# Reading a Binding Site Through Its Mutations: A Minibinder on Smc

Two neighbouring arginines dominate this site. They sit on a target helix whose next turns turn greasy, so a binder must answer positive charge and oily surface almost side by side. The target is the chromosome partition protein Smc from Mycobacteriaceae, possibly a single domain of it. Smc proteins help organise and segregate chromosomes.

Target sequence: MSLKQLDSQIEDLRAQAASLHKRGARTRDSLAKDSTLSDIGKRQKLDSERAQMKDKLSTLRAQEKELIDAKRQSIERRLFGLPSTSSSDPNQLIAYRDAQDRASKVTESAAAQELFASAMQSGDRTLAAAVVARALALVSSSALPVGSGWARIVNEYAEQYPSAGEDLADLIGLQKLQRRRSVAAALAYHPN

The arginines are the target's R179 and R180; V183, A184 and L187 follow on the same helix. Nearby lie a second patch, formed by residues such as V139, A151, V154 and I172, and a loop running from A143 to G149.

The binder is a 64-residue minibinder: two helices joined by a loop. Every structure and every outcome below was computed, not measured, so each statement about binding is a prediction.

Starting binder: SNLSLSEKHKILIKKFDAFEAKYPGVEEYSEEGKKIQKELDEEYAKLMKEVEEEEAEEEEEEES

The two are predicted to dock like this:
Amino acid sequence: MSLKQLDSQIEDLRAQAASLHKRGARTRDSLAKDSTLSDIGKRQKLDSERAQMKDKLSTLRAQEKELIDAKRQSIERRLFGLPSTSSSDPNQLIAYRDAQDRASKVTESAAAQELFASAMQSGDRTLAAAVVARALALVSSSALPVGSGWARIVNEYAEQYPSAGEDLADLIGLQKLQRRRSVAAALAYHPN
Amino acid sequence: SNLSLSEKHKILIKKFDAFEAKYPGVEEYSEEGKKIQKELDEEYAKLMKEVEEEEAEEEEEEES
């Protein structure tokens, strides 16, 4: 599934929210004009309509969050997870855990580049992916600048493995989406 | 003149788009890219607080 498909799904949810807002506005206007209802009756029906609207919009907001979280987890699993065919092999599980541990201990970009280069040369994709995961986390998570050596690791991995490169581009794009998400979702799903 | 929260959000999205055009892909994580990203993230967080404050005010009005 591409980010284009995810964007289409989010647009559909937000269109449903917009339709709910329009219908709610029509219902509130109709109630205001209904001469068969007392002031108390109008208030009670308006309160019921607002409660229903909040519930429906909250459900749509939760669905958007779930779509985004599920997509991110799927991409991360493909890039950095242990495949199901490998997870049943104790030796591959040990190698995976060892790679994660080795990558987590690297603090300098020069040492990370050396470890990455060694992994790539030996065809140790499990270790290479672990170093890439750390490099991406460092370049994307801190307000402080990190050296260009970490970004180079991500680029080199993407060039060597085009399918991983597509997934990395999607993961970076999803991080951008998440940075803009909270305000956009609040505005789209806010009950009237 | 006060802009609506939706208008403020659109302006901020345009700033994000301009930044991404100038620093594509992992270049956004360069030294200069990280500085600009921090400034944009701070603006975004301020806007989110304004949205939260407006939501809280609307909820109080509904209860009265």
């Amino acid at each position: 599934m591409s980010l284009k498909q995810l964007d289409s799904q989010i647009e559909d949810l937000r269109a449903q929210a917009a339709s709910l807002h329009k219908r709610g506005a029509r219902t509130r206007d109709s109630l205001a004009k209904d001469s068969t209802l007392s002031d108390i009756g109008k208030r009670q029906k308006l309160d019921s309509e607002r409660a229903q609207m909040k519930d429906k919009l909250s459900t749509l907001r939760a669905q958007e969050k779930e779509l985004i979280d599920a997509k991110r987890q799927s991409i991360e699993r493909r890039l950095f997870g242990l495949p199901s065919t490998s997870s049943s092999d104790p030796n591959q599980l040990i190698a995976y855990r060892d790679a994660q541990d080795r990558a987590s201990k690297v603090t300098e970009s020069a040492a990370a580049q050396e470890l990455f280069a060694s992994a790539m040369q030996s065809g140790d994709r499990t270790l290479a992916a672990a170093v890439v995961a750390r490099a991406l986390a460092l370049v994307s998570s801190s307000a402080l600048p990190v050296g260009s050596g970490w970004a180079r690791i991500v680029n080199e991995y993407a060039e060597q493995y085009p399918s991983a490169g597509e997934d990395l581009a999607d993961l970076i794009g999803l991080q951008k989406l998440q940075r803009r998400r909270s305000v956009a979702a609040a505005l789209a799903y806010h009950p009237n | 003149s006060n802009l609506s929260l939706s208008e403020k959000h659109k302006i901020l999205i345009k700033k994000f788009d301009a930044f991404e055009a100038k620093y594509p892909g992992v270049e956004e994580y360069s030294e200069e890219g990280k500085k600009i990203q921090k400034e944009l993230d701070e603006e975004y967080a301020k806007l989110m607080k304004e949205v939260e404050e407006e939501e809280a005010e609307e909820e109080e009005e509904e209860e009265s």

Each candidate was compared with the parent, the best design so far.

## The arginine pair and the connecting loop

The first candidate was I13R/Y29I. In the parent, the binder's I13 lay against the target's R180, while Y29 in the loop packed on V139 and S140 and hydrogen-bonded to Q175. Carrying I13R/Y29I, the binder was predicted to bind worse than the parent, which was kept. The model gave no reliable placement for either new side chain. Arginine near R180 probably brings repulsion, and isoleucine cannot replace tyrosine's hydrogen bond, but the pair was never separated.

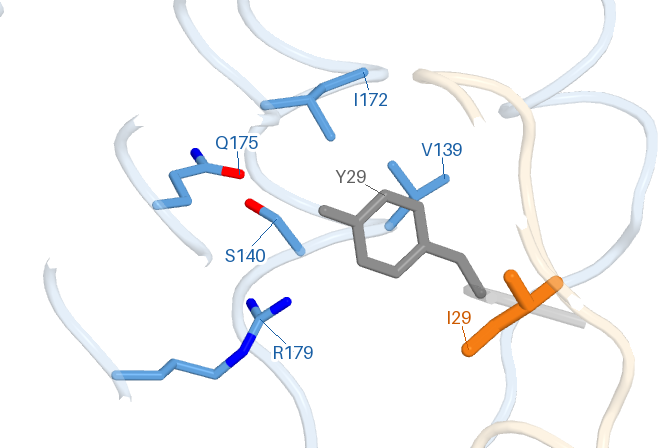
Y29I laid onto the earlier design's pose, with the old side chain gray, the new one orange and target residues V139, S140, I172, Q175 and R179 blue. Here and below, any dashes link polar atoms that lie close in one sampled model; the description keeps to bonds found in a majority of the models.

The next candidate, V26E, changed a loop valine that made only light contact with the target's A151, V154, N155 and I172. The V26E variant's predicted grip on the target was far looser than before, and the parent stayed. No dependable pose emerged, so new contacts cannot be described. A likely reason is that a charged side chain is poorly suited to a mostly oily surface.

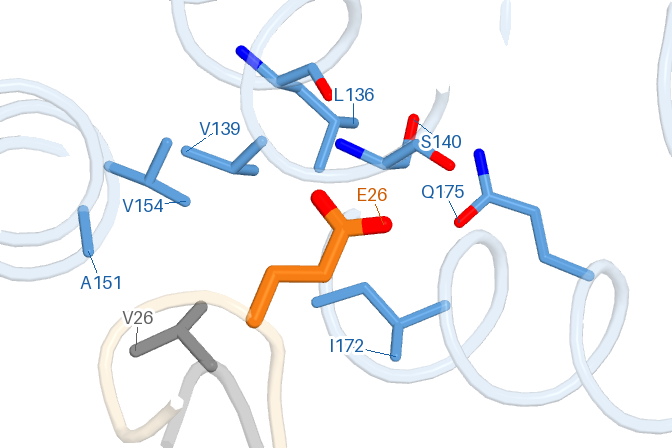
V26E laid onto the earlier design's pose, near target residues L136, V139, S140, A151, V154, I172 and Q175.

Y44L addressed the second helix. The binder's Y44 packed on R179, R180 and V183, and its side chain hydrogen-bonded to the backbone of R180 through V183. The Y44L variant was expected to lose affinity for the target, so it was not carried forward. Its modelled pose was too uncertain to read. Leucine has neither an aromatic ring nor a hydrogen-bonding group, which may explain the loss.

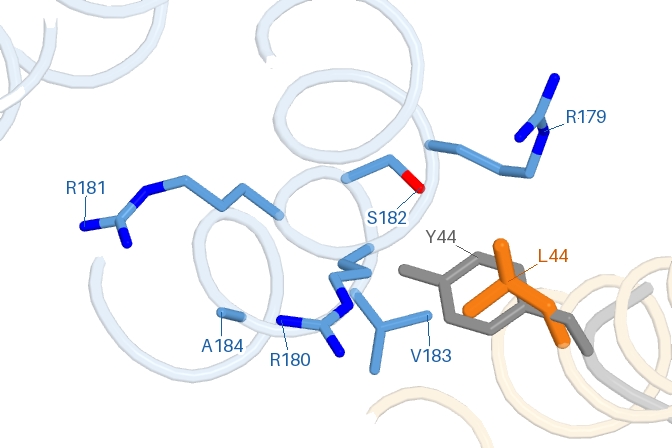
Y44L beside target residues R179, R180, R181, S182, V183 and A184.

## The loop patch and the face of helix 2

The E27F candidate replaced a loop glutamate that had no steady contact with the target. Carrying E27F, the binder was predicted to bind better than the parent, and it became the new parent. F27 now packed on L136, V139, A151, V154, N155 and I172. Nearby, D41 gained a salt bridge with R179, while E28 lost its salt bridges with K176 and R179. The likely benefit was a large nonpolar side chain covering a mostly nonpolar patch.

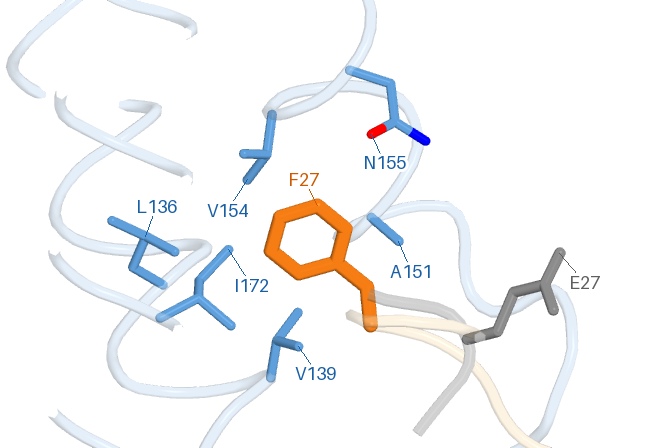
E27F against target residues L136, V139, A151, V154, N155 and I172.

Q37F changed a helix 2 glutamine that only grazed the target's S142 and R179. The Q37F variant's predicted grip on the target was looser than before, and the parent remained in place. F37 packed on R179, but the binder's K34 lost its hydrogen bond to the backbone of L144. Phenylalanine's bulk may have disturbed this polar edge more than its new contact repaid.

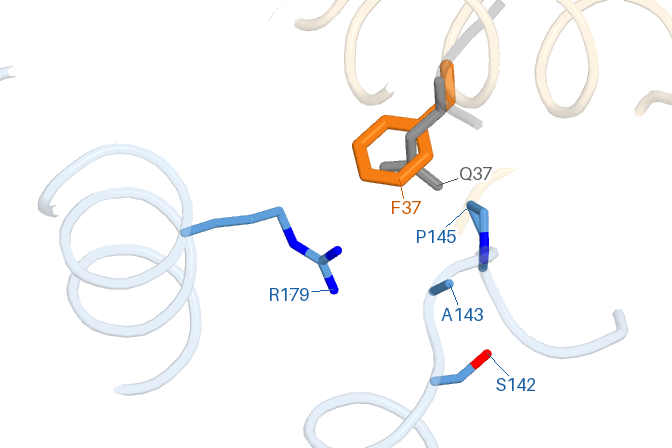
Q37F beside target residues S142, A143, P145 and R179.

Q37W tested the same glutamine, with the same faint contacts. The Q37W variant was predicted to lose affinity for the target, and the parent did not change. W37 made only slight contact with A143. The K34 hydrogen bond disappeared again, as did H9's packing on L187 and F27's on A151, although H9 gained a hydrogen bond to the backbone of R180. Again, a bulky aromatic seemed out of place here.

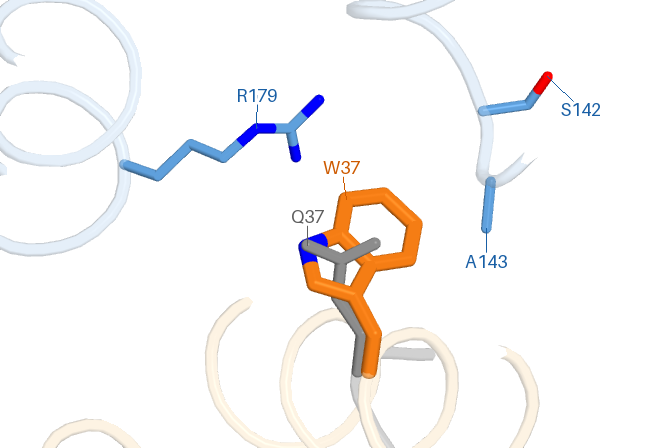
Q37W beside target residues S142, A143 and R179.

## The loop patch and its acidic neighbours

F27P returned to the phenylalanine lying across L136, V139, A151, V154, N155 and I172. Carrying F27P, the binder was predicted to bind far worse than the parent, which was retained. The model settled on no clear pose. Proline is smaller and has no aromatic ring, so it probably could not fill the same space.

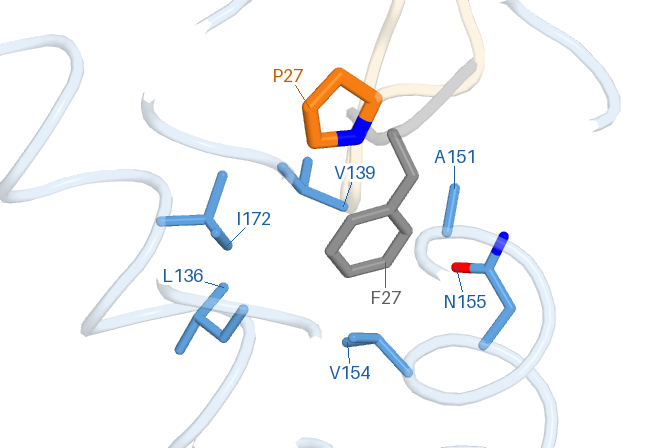
F27P at the patch formed by target residues L136, V139, A151, V154, N155 and I172.

D41E altered the helix 2 aspartate that formed a salt bridge with the target's R179. The D41E variant's predicted grip on the target was far looser than before, so the parent stood. Its placement was unreliable. Charge was conserved, so charge alone cannot account for the result; glutamate's extra length may matter, but the contacts do not show how.

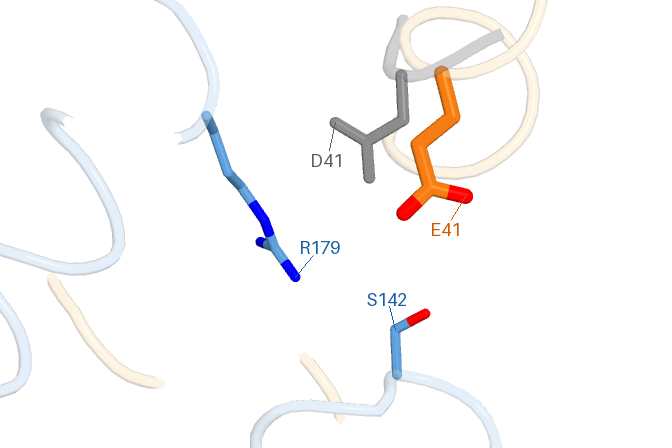
D41E laid onto the earlier design's pose, near target residues S142 and R179.

E20F replaced a helix 1 glutamate that was paired in a salt bridge with R180. The E20F variant was expected to lose a great deal of affinity for the target, and it was set aside. No trustworthy new contacts could be read. Phenylalanine cannot form a salt bridge, a plausible part of the cost beside so much positive charge.

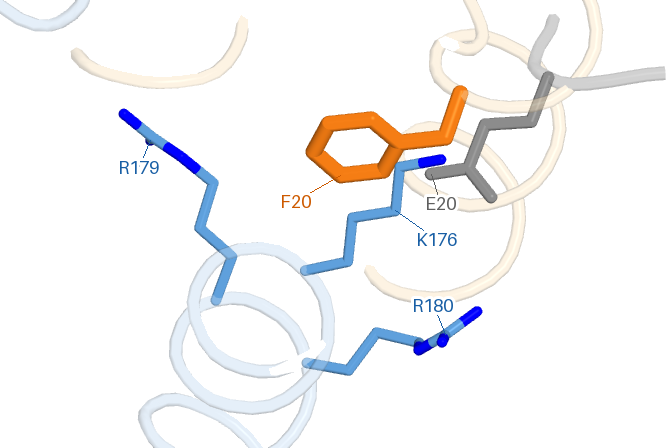
E20F near target residues K176, R179 and R180.

## Helix 1 and the turn after it

H9M/V26P joined two mutations. The binder's H9 packed on V183, A184 and L187; V26 packed on I172. Carrying H9M/V26P, the binder was predicted to bind far better than the parent, and it became the parent from here on. The whole pose shifted. M9 packed on V183, A186 and L187, P26 lightly touched A151 and K176, K10 reached L187, and I13 added V183 and A184. E20 lost its salt bridge with R180. Methionine's flexible, nonpolar chain probably suits this surface, but the gain cannot be assigned to either mutation alone.

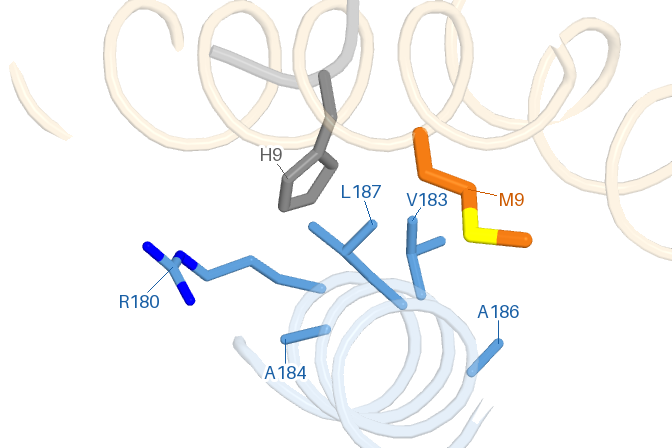
H9M beside target residues R180, V183, A184, A186 and L187.

## The far end of helix 2 and its polar edge

E62F changed a glutamate that formed a salt bridge with the target's K54. The E62F variant's predicted grip on the target was no tighter or looser than before, and the parent was kept. F62 packed on A51 instead, while the binder's E59 took up a salt bridge with K54. That replacement charge pair may have offset the loss.

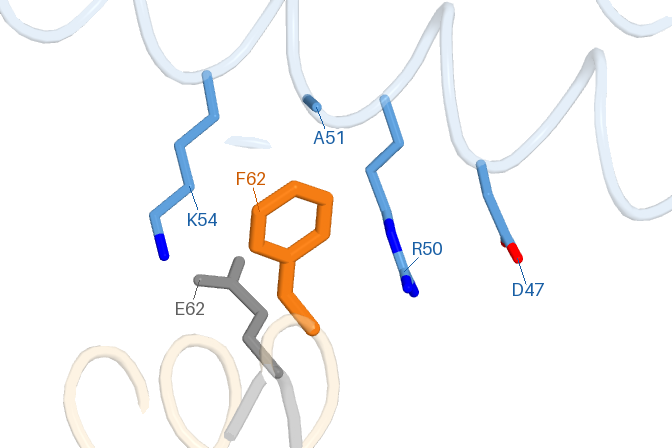
E62F near target residues D47, R50, A51 and K54.

Q37N changed the helix 2 glutamine, now only brushing S142. The Q37N variant was predicted to gain affinity for the target, and it became the new parent. N37 hydrogen-bonded to R179. E28 gained a hydrogen bond to the backbone of G147, and Y29 packed on A143 and formed a backbone-to-backbone hydrogen bond with L144. A compact polar side chain appears to suit this edge.

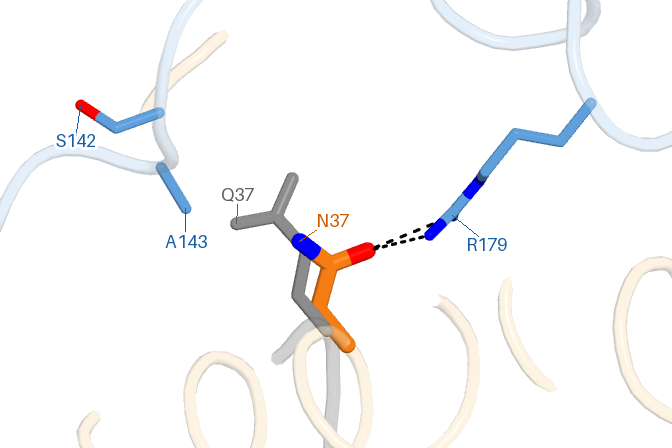
Q37N beside target residues S142, A143 and R179.

## The outer faces of both helices

K10R exchanged one basic residue for another where K10 packed on the target's L187. Carrying K10R, the binder was predicted to bind like the parent, which was left unchanged. R10 also packed on L187, so the similar result fits a swap that conserved both charge and contact.

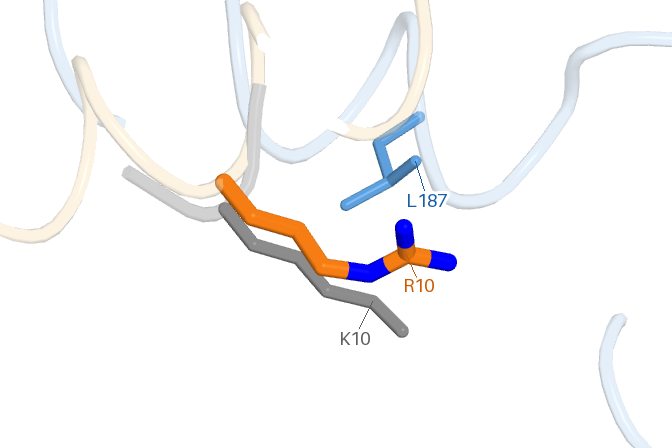
K10R beside target residue L187.

E20L revisited the helix 1 glutamate, now in a salt bridge with K176. The E20L variant's predicted grip on the target was no tighter or looser than before, and the parent held its place. L20 packed on K176, and the backbone of Y23 gained a hydrogen bond to that lysine, while E28 lost several loop contacts. The new packing may have partly replaced the charge pair.

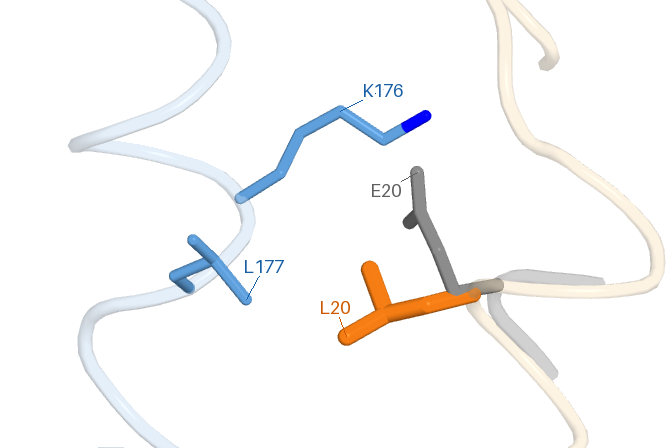
E20L near target residues K176 and L177.

A45K changed a helix 2 alanine with no steady target contact. The A45K variant was expected to keep the affinity of the parent, and the parent was not replaced. K45 found no steady contact either, which is consistent with a position outside the working interface.

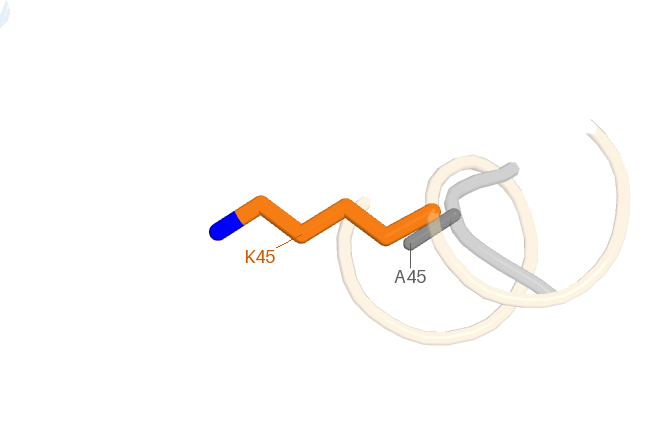
A45K, with no target residue close enough to be drawn.

## The target's loop and the tyrosine beside the arginines

E28D shortened a loop glutamate that packed on P145, V146 and A151 and hydrogen-bonded to S148 and to the backbone of G147 and S148. Carrying E28D, the binder was predicted to bind about as well as the parent, which stayed. D28 kept no steady contact, though the backbone of Y23 gained a hydrogen bond to K176. The contacts alone do not explain why so little changed.

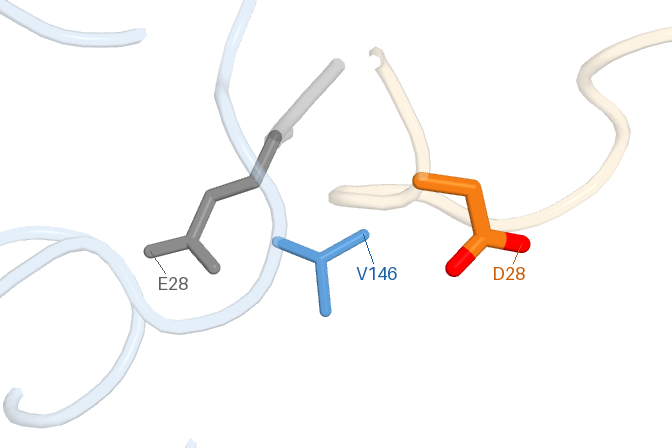
E28D near target residue V146, with the old binder laid onto the new pose.

Y44W replaced the tyrosine that packed on R179, S182 and V183 and hydrogen-bonded to S182. The Y44W variant's predicted grip on the target was neither tighter nor looser than before, so the parent was kept. W44 still packed on R179 and hydrogen-bonded to S182. Tryptophan shares tyrosine's aromaticity and hydrogen-bonding ability, which may be why it was tolerated.

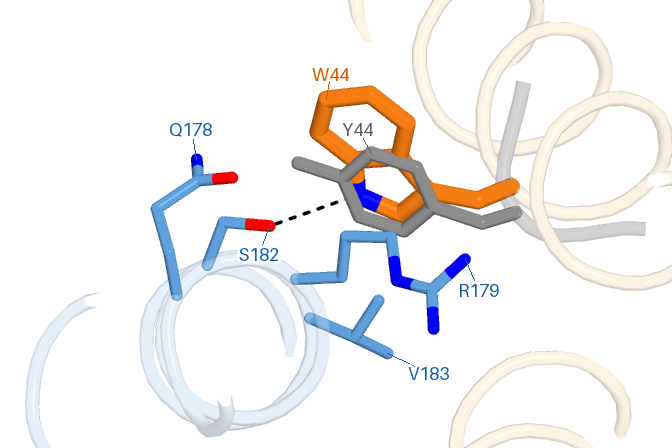
Y44W beside target residues Q178, R179, S182 and V183.

## The finished binder

The overall best was the parent carrying E27F, H9M/V26P and Q37N, predicted to bind far better than the starting design.

Final binder: SNLSLSEKMKILIKKFDAFEAKYPGPFEYSEEGKKINKELDEEYAKLMKEVEEEEAEEEEEEES

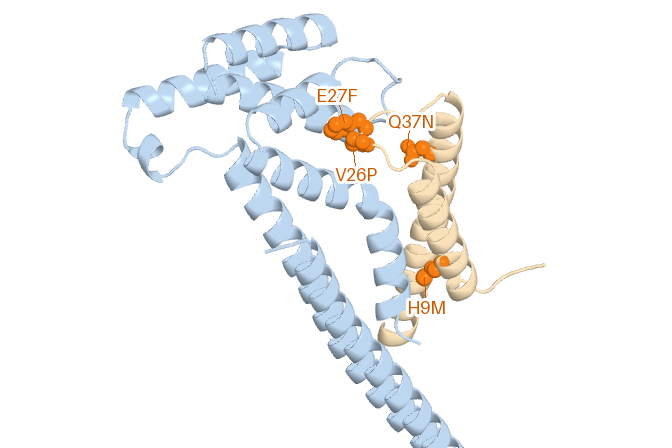
The whole final complex, with the target pale blue, the binder pale orange and the side chains that differ from the start shown as orange spheres.

## What this target wants from a binder

The predictions favor a large nonpolar side chain at position 27, where phenylalanine covers V139, A151, V154 and I172; glutamate and proline both fared worse. At position 26, glutamate looks unsuitable. Proline is compatible with the best design, but its own contribution is unknown because it arrived with H9M. Methionine at 9 fits the surface of V183, A186 and L187, with the same caution.

Around the arginines, the predictions favor acidity and aromatic side chains that can also hydrogen-bond. D41 pairs with R179 and should not be lengthened to glutamate. D17 pairs with R180 in the final model, though it was never varied. Position 44 accepts tyrosine or tryptophan, but leucine looked worse. Position 37 favors compact, polar asparagine over phenylalanine or tryptophan. Arginine at 13 is best avoided, although its harm was never separated from that of Y29I.

Other positions are more forgiving. Position 20 accepted leucine in a later parent, while phenylalanine did badly in an earlier one, so glutamate remains the safer choice. Changes at 10, 28, 45 and 62 made little predicted difference. A contact in a model, then, marks a place to test, not proof that the residue there is essential.